The binder covered a patch of strands and adjoining loops on a DUF2808 domain-containing protein from Synechococcales. One stretch of this surface ran from Thr71 to Ala80 and another from Lys90 to Glu96, with Leu35, Lys37 and Lys39 alongside. The surface mixed hydrophobic side chains with serines and several positive charges.

Target sequence: MGRTLLLLTAVLWSGHSYAQTAFLDKREFSAKGGLVKVKLGVSHSRQGAVELTVRLKGAGKDDQTPGSILTESVSIVPRAFKIPPNKFRKVLISFEPKVTTRTPYFACVVYQPPVERMDRDGRAGGSMLLATESCSRFWVMP

The starting design, a 65-residue helical minibinder: MIDPDKASSPLEILRYFEQKNNGDPYEQYREARAYAERNPDNEKAKRMVAVLRDFVRDLDEDEQQ

Folding the sequences together gives this model.
């Protein structure tokens, strides 16, 4: 009796590690006021200051997967920015969803590698590093 | 871009000032506030300024703590 402590500790240490993080402290929002305002926290653990971009996405085939980028009728402040590692930046996403059911959306942070080659660590075998994206899901209630 | 004088919602005004600025929320707030002061009858602009003011105040509180 009481053996669950060891299992919980192991699970916590096996969690995901992202080079950049999209953090939401609130996961449910109401569309009743028309305008939905989402505060996103952004940070990263890459080497040196990097440029990050924020996007809003709808859901893909299921509620767990980000889908298409929503570009029309979305305000993001700031939409792109450069920050040093382990610095926290707040971003305001505002939009007016027309939803009739509880609907998922994704707040995403994208790292776009510099156009100049990034091969100092030997992993850029070709001439380009890939952009990476980290998303956090939230819900909008009608 | 939508002219803020002809915007149909506060969101359109938010997008206008977002597009004019370099992603600096303090610059966006300052310009939006100046616009609303010049256009006191524009209620959508007043609502947009309130949104940005609340966000900027949230940023300031984090920096003080």
């Amino acid at each position: 009796m009481g053996r669950t402590l060891l299992l919980l500790t192991a699970v916590l240490w096996s969690g995901h590690s992202y080079a950049q993080t999209a953090f939401l402290d609130k996961r449910e929002f109401s569309a009743k006021g028309g305008l939905v305002k989402v505060k996103l926290g952004v940070s990263h653990s890459r080497q040196g200051a990097v440029e990050l971009t924020v996007r809003l996405k709808g859901a893909g085939k299921d509620d767990q997967t980000p889908g298409s980028i929503l570009t029309e009728s979305v305000s993001i402040v700031p939409r792109a920015f450069k920050i040093p590692p382990n610095k926290f930046r707040k971003v305001l996403i505002s939009f007016e969803p027309k939803v009739t059911t509880r609907t998922p959306y994704f707040a995403c942070v994208v790292y776009q590698p510099p156009v100049e080659r990034m091969d100092r660590d030997g992993r850029a075998g070709g001439s380009m590093l890939l952009a990476t994206e980290s998303c956090s899901r939230f819900w909008v209630m009608p | 871009m939508i002219d803020p004088d002809k915007a149909s919602s506060p969101l359109e005004i938010l997008r206008y000032f977002e597009q004019k600025n370099n992603g600096d929320p303090y610059e966006q707030y300052r310009e939006a506030r100046a616009y609303a002061e010049r256009n006191p009858d524009n209620e959508k602009a007043k609502r947009m300024v309130a949104v940005l003011r609340d966000f900027v105040r949230d940023l300031d509180e984090d920096e003080q703590q």

All structures and outcomes here were computed, and none was tested by experiment. Each design made replacements in the incumbent, the best binder up to that point, and was compared with it.

## Design 1

Binder Leu11 went to Ile, Arg15 to Lys, Glu18 to Lys and Phe55 to Ser. In the first helix, Leu11 had touched target Leu35, Ser73 and Ser94 through Glu96, Arg15 had hydrogen-bonded to the target's Val74 backbone, and Glu18 had paired with target Arg79. Phe55, in the third helix, had covered target Lys90 through Leu92.

Predicted binding was weaker, and no reliable pose emerged. Reversing the charge beside Arg79 and removing the aromatic ring were both plausible causes.

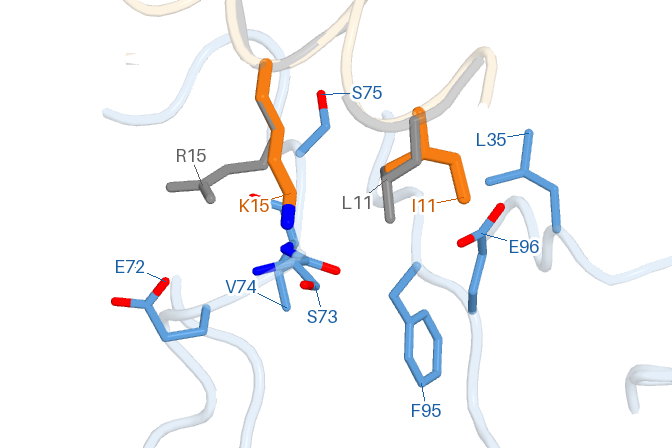
Leu11 to Ile and Arg15 to Lys, overlaid on the earlier pose near target Leu35, Val74 and Phe95, with old side chains gray, new ones orange and target residues blue. Only one of the repeated predictions is pictured each time, with dashes for its possible hydrogen bonds; the text goes by what most predictions agree on, which may be fewer bonds.

## Design 2

The replacements were Ser9 to Gly, in a loop that grazed target Glu96, and Asp58 to Gln, where the acid had formed salt bridges with target Lys39 and Lys90.

This design ranked worse and could not be placed with confidence. Neutral glutamine cannot form salt bridges, which may explain the loss, although glycine could also have loosened the loop.

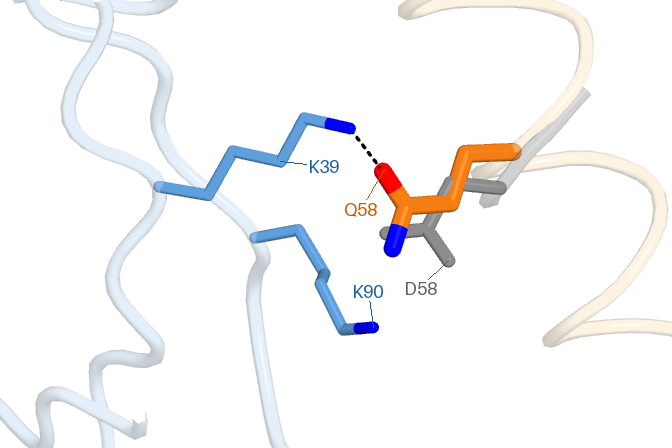
Asp58 to Gln beside target Lys39 and Lys90.

## Design 3

Leu11 to Asn, Leu14 to Val and Asp58 to His altered both ends of the interface. The leucines had faced the area around target Leu35 and Ser94, Leu14 only lightly, while Asp58 had paired with target lysines.

Predicted binding was about the same, so the incumbent stayed. The binder adopted a different pose, however: Asn11 hydrogen-bonded to the target's Tyr18 backbone, Val14 met target Phe23, and His58 lay against target Phe88 and Lys90. The tie therefore said little about the original site.

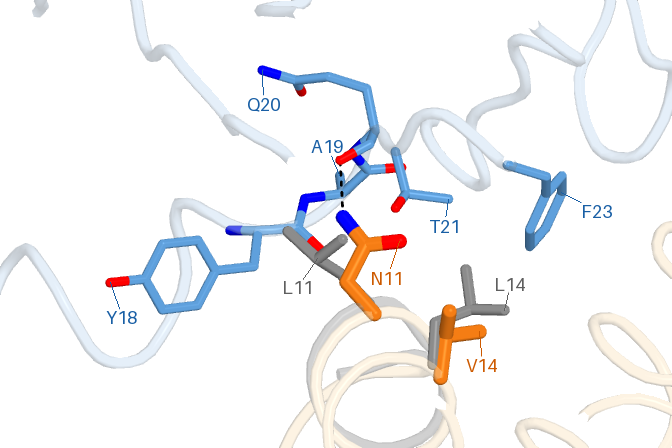
Leu11 to Asn and Leu14 to Val near target Tyr18 through Thr21 and Phe23, with the old binder overlaid on the new pose.

## Design 4

This design combined Glu18 to Asp, Gly23 to Phe, Pro25 to Ile and Leu59 to Arg. Glu18 had bonded to target Ser75, Ile76 and Arg79. Gly23 had brushed target Pro78, Pro25 had rested on target Val77, and Leu59 on target Lys90.

The set was predicted to impair binding and gave no dependable pose. Arg59 may have repelled Lys90, or losing glycine and proline may have disturbed the turn into the second helix.

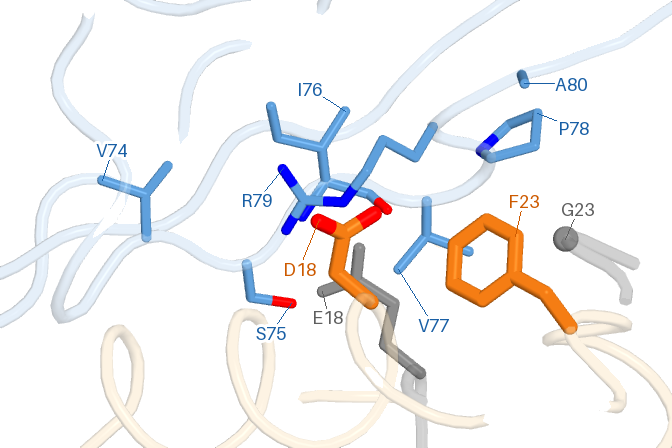
Glu18 to Asp and Gly23 to Phe, overlaid on the earlier pose along target Val74 through Ala80.

## Design 5

Asp3 to Pro and Lys6 to Glu changed loop residues with no steady target contact. With them came Leu11 to Val, at the patch around target Phe95, and Asp58 to Glu, opposite target Lys39 and Lys90.

Predicted binding was far stronger, and this became the incumbent. Val11 touched target Ser73, Val74, Phe95 and Glu96, while Glu58 kept both salt bridges and packed against Lys39. Binder Pro10 and Met48 gained contacts with target Glu96 and Leu35, respectively, though Arg15 lost some packing. The compact valine and longer acid may have seated the helices better, but neither was tested alone.

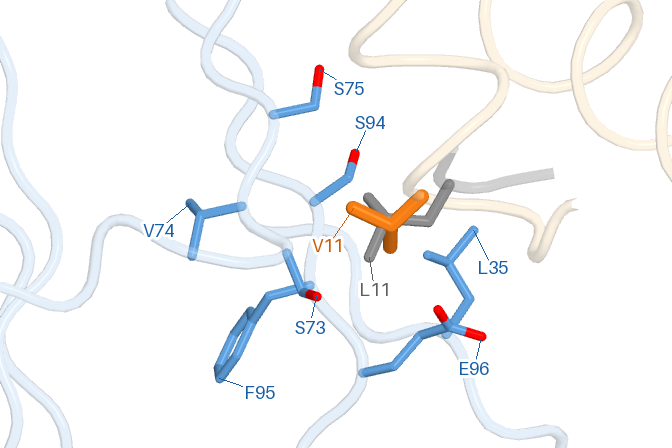
Leu11 to Val among target Ser73, Val74, Phe95 and Glu96.

## Design 6

Pro10 to Ser and Val11 to Ala affected residues lying against target Glu96. Glu18 to Arg and Asp62 to Ser replaced the acids paired with target Arg79 and Lys90, respectively.

The design scored far below the incumbent, with no trustworthy pose. It probably suffered from surrendering salt bridges at both ends of the site and setting arginine against arginine.

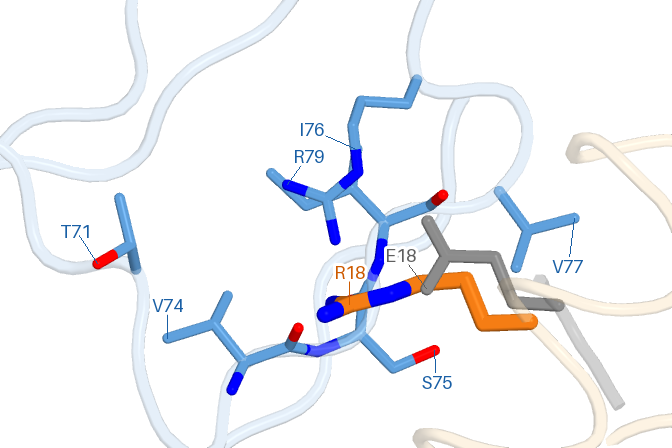
Glu18 to Arg, overlaid on the earlier pose near target Ser75, Ile76 and Arg79.

## Design 7

Pro10, which had packed against target Glu96, went to Val. Tyr26, in the second helix and without a lasting target contact, went to His.

The pair was predicted to improve binding and was carried forward. Val10 only skimmed target Leu35 and Glu96, and His26 stayed clear of the target. Binder Met48 lost Leu35, and Arg15 lost a hydrogen bond to the target's Thr71 backbone. These contacts did not explain the gain.

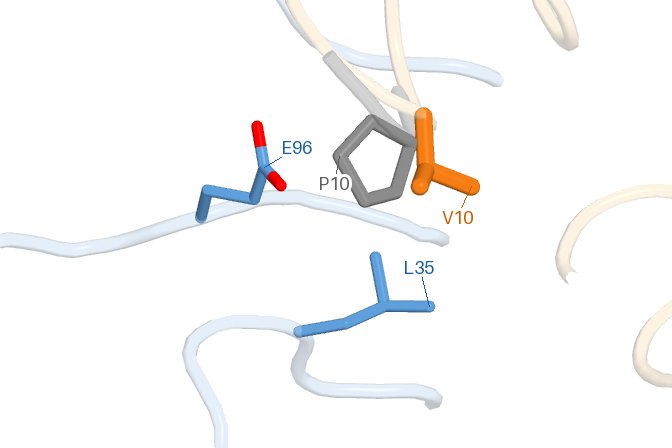
Pro10 to Val near target Leu35 and Glu96.

## Design 8

Leu14 to Pro changed a residue in light contact with target Ser75 and Ser94. Phe55 to Trp enlarged the ring lying over target Lys90, Val91 and Leu92.

Predicted binding was much weaker. The pose shifted, with Pro14 off the target and Trp55 additionally reaching target Lys39 and Val77, whose backbone it hydrogen-bonded. Proline likely distorted the first helix, though the bulkier ring could also have displaced the binder.

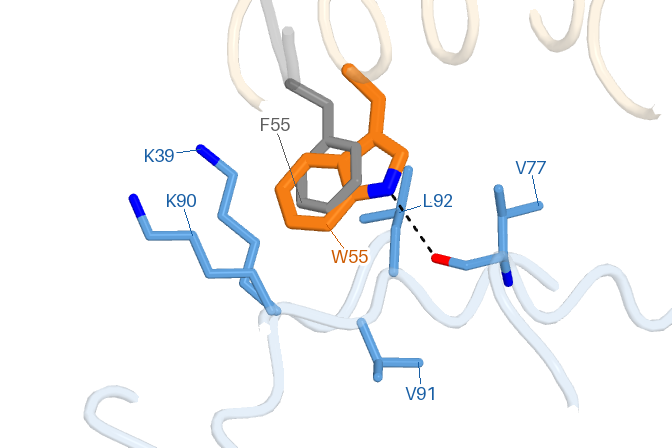
Phe55 to Trp among target Lys39, Val77 and Lys90 through Leu92.

## Design 9

Lys44 to Leu and Met48 to Ala both lay in the third helix, where neither old residue held a steady contact with the target.

This design ranked better and became the incumbent. The new residues also stayed off the target, while contact with target Val77 passed from binder Glu18 to Phe55. Any benefit was presumably indirect, perhaps through helix stability or one less positive charge facing a basic surface.

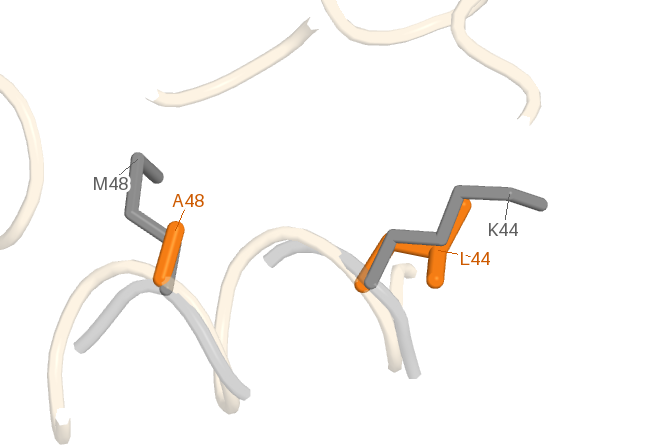
Lys44 to Leu and Met48 to Ala, with no target residue close enough to be drawn.

## Design 10

The replacements were Arg15 to Lys and Asp62 to Arg. Arg15 had lain along target Val74 and Ser75, bonding to the Val74 backbone, and Asp62 had formed a salt bridge with target Lys90.

Together they were predicted to weaken binding. Lys15 kept the packing but bonded to the target's Thr71 backbone instead. Arg62 put a positive charge next to Lys90, and this switch from attraction to repulsion seemed the likelier cause.

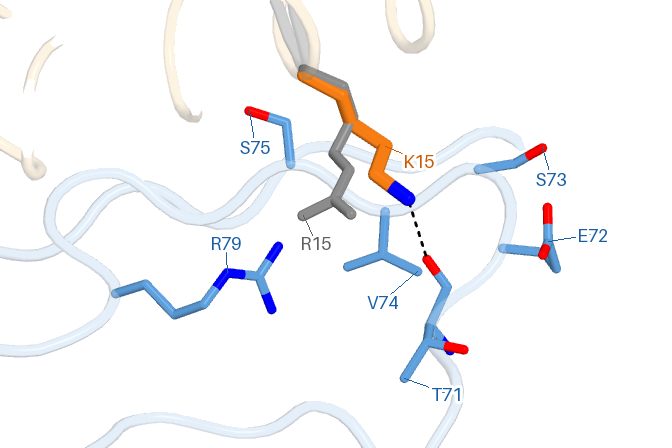
Arg15 to Lys beside target Thr71, Val74, Ser75 and Arg79.

## Design 11

Val11 to Lys introduced a charge at the patch around target Val74 and Phe95. Gln28 to Phe put a ring where glutamine had touched target Val77.

The design ranked far worse. Lys11 formed a salt bridge with target Glu96 but lost Val74 and Phe95, while Phe28 still touched Val77. Binder Ser9 and Glu18 lost hydrogen bonds to target Glu96 and Ser75, respectively. The new charge pair apparently could not repay the lost packing, although Phe28 may have shared the blame.

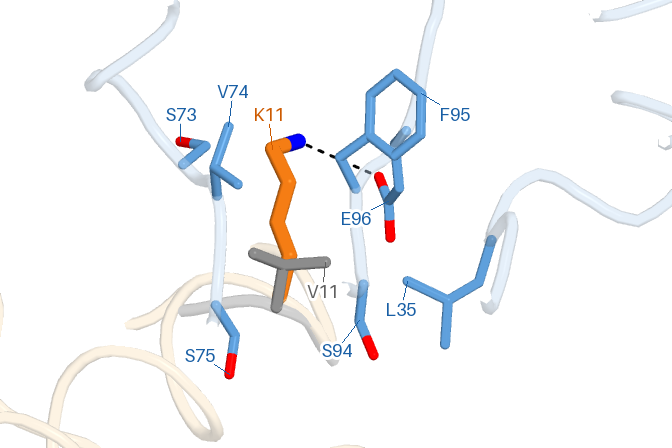
Val11 to Lys near target Ser73, Phe95 and Glu96.

## Design 12

Glu27 to Ala and Glu63 to Ala removed acids with no regular target partner. Gln28 to Val shortened the side chain resting on target Val77.

This one scored above the incumbent and replaced it. The alanines made no steady contact, and Val28 only grazed Val77. Binder Glu18 regained Val77 as Phe55 left it, and Pro25 reached target Pro78. A smaller residue at 28 may have let the second helix settle closer.

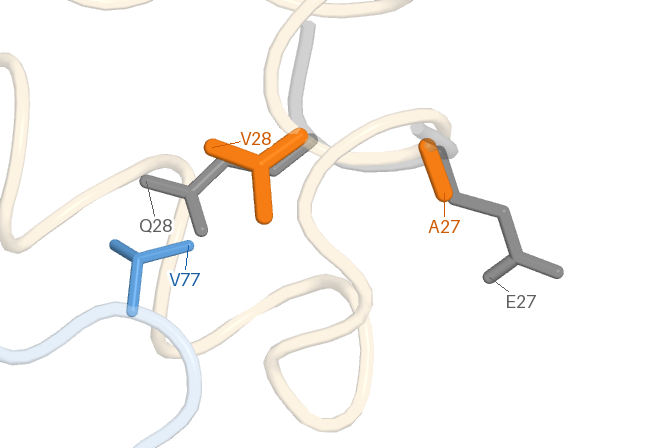
Gln28 to Val and Glu27 to Ala near target Val77.

## Design 13

Leu14, lying against target Ser75, went to Met. Glu18 went to Asp, shortening the acid that bonded to target Ser75, the Ile76 backbone and Arg79.

Predicted binding was essentially unchanged, and the incumbent stayed. Asp18 kept those polar bonds but lost target Val77, while Met14 and Val11 picked up target Ser94. The acidic group seemed to matter more than its reach, suggesting that Asp18 was not the main problem in design 4.

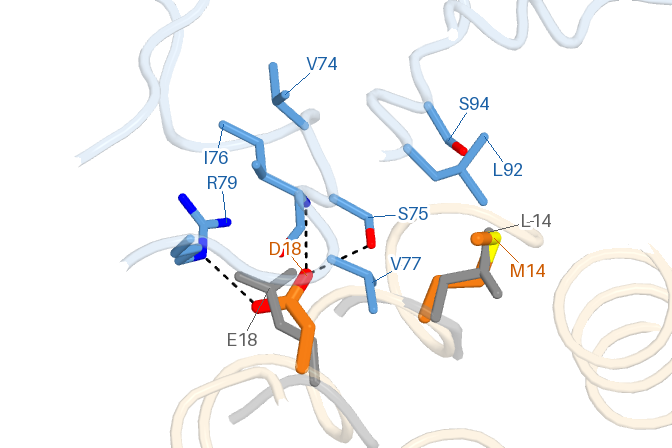
Glu18 to Asp and Leu14 to Met near target Ser75, Ile76, Arg79 and Ser94.

## Design 14

Arg15 to Glu reversed a charge that had sat near target Arg79 while bonding to the target's Val74 backbone. Asn22 to Ser changed a glancing contact with target Ala80. Leu59 to His and Asp62 to His altered the partners of target Lys90.

The combination was predicted to impair binding greatly. Glu15 hardly reached the target, Ser22 lost contact, and Glu18 lost its hydrogen bonds to target Ser75 and Ile76. Both histidines touched Lys90, but a hydrogen bond from His62 replaced the salt bridge. Relieving the repulsion near Arg79 probably counted for less than the bonds given up.

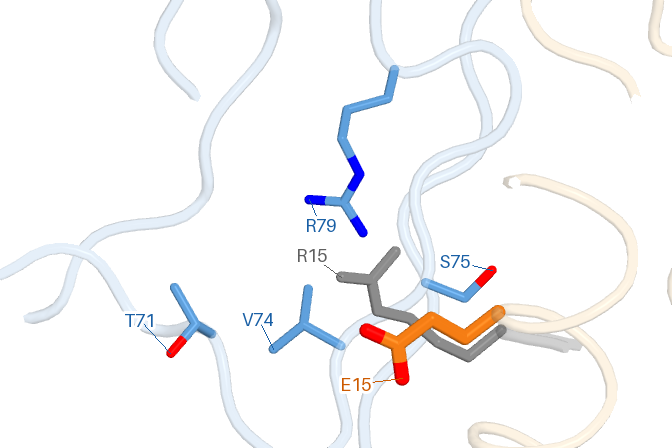
Arg15 to Glu near target Thr71, Val74, Ser75 and Arg79.

## Design 15

Arg15 to Glu was joined here by Val28 to Ala, Leu59 to Phe and Asp62 to Gly. The old residues had met target Val74 and Ser75 (Arg15), Val77 (Val28, faintly) and Lys90 (Leu59 and Asp62).

Predicted binding was far weaker, and no convincing pose was found. As in design 14, both Arg15 and Asp62 were gone, which suggested that at least one mattered without showing which.

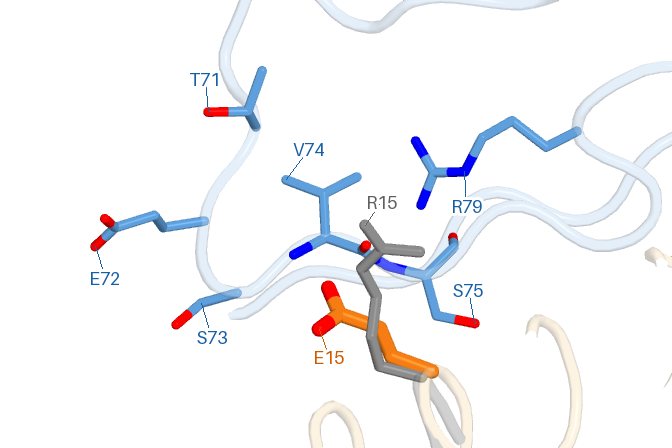
Arg15 to Glu, overlaid on the earlier pose near target Thr71 through Ser75 and Arg79.

## Design 16

Val51 to Gln, Phe55 to Leu and Glu58 to Gln all fell along the third helix. Val51 had packed on target Lys37, Phe55 had covered target Lys90 through Leu92, and Glu58 had bridged target Lys39 and Lys90.

The design scored well below the incumbent. Gln51 still touched Lys37, Leu55 traded target Val91 for Val77, and Gln58 kept only a hydrogen bond to Lys90. Losing the salt bridges was a likely cause, consistent with design 2, though the missing ring may have contributed.

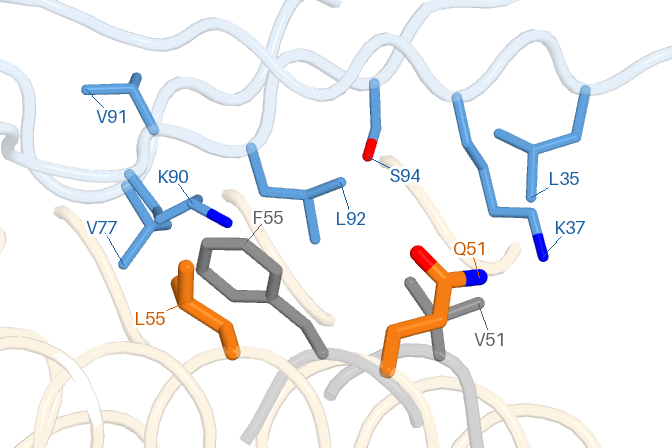
Phe55 to Leu and Val51 to Gln near target Lys37, Val77 and Lys90 through Leu92.

## The best design and what the target wants

Design 12 was the best overall, carrying the replacements from designs 5, 7 and 9 as well as its own. It ranked far better than the start, and its interface was predicted with confidence.

Final sequence: MIPPDEASSVVEILRYFEQKNNGDPHAVYREARAYAERNPDNELAKRAVAVLRDFVRELDEDAQQ

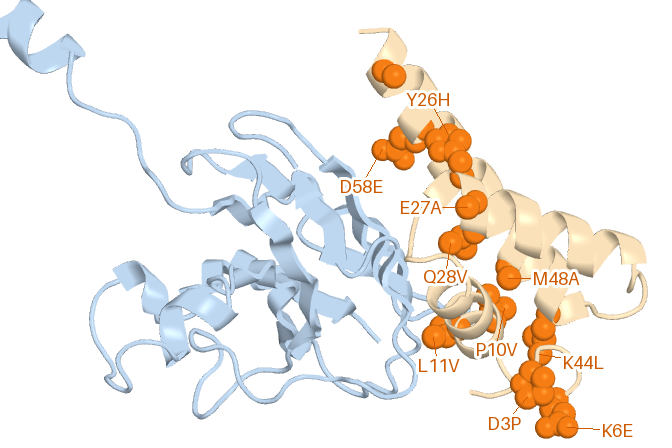
The final complex, with the target pale blue, the binder pale orange and side chains that differ from the start as orange spheres.

Because replacements always came in groups, the preference at any one position remained an inference. In the binder's first helix, the predictions favored a compact hydrophobic valine at 11 against target Val74 and Phe95, and arginine at 15 to bond to the target's Val74 backbone. They favored an acid at 18, glutamate or aspartate, to engage target Ser75, Ile76 and Arg79. In the second helix, they favored Pro25 over target Val77 and Pro78, with valine nearby at 28.

In the third helix, the predictions favored phenylalanine at 55 over target Lys90 through Leu92, glutamate at 58 between target Lys39 and Lys90, and aspartate at 62 for Lys90. Binder Val51 and Leu59 supplied hydrophobic packing against target Lys37 and Lys90. They disfavored designs that put a positive charge at binder positions 11, 18, 59 or 62, an acid at 15, glutamine at 58, or proline in the middle of the first helix.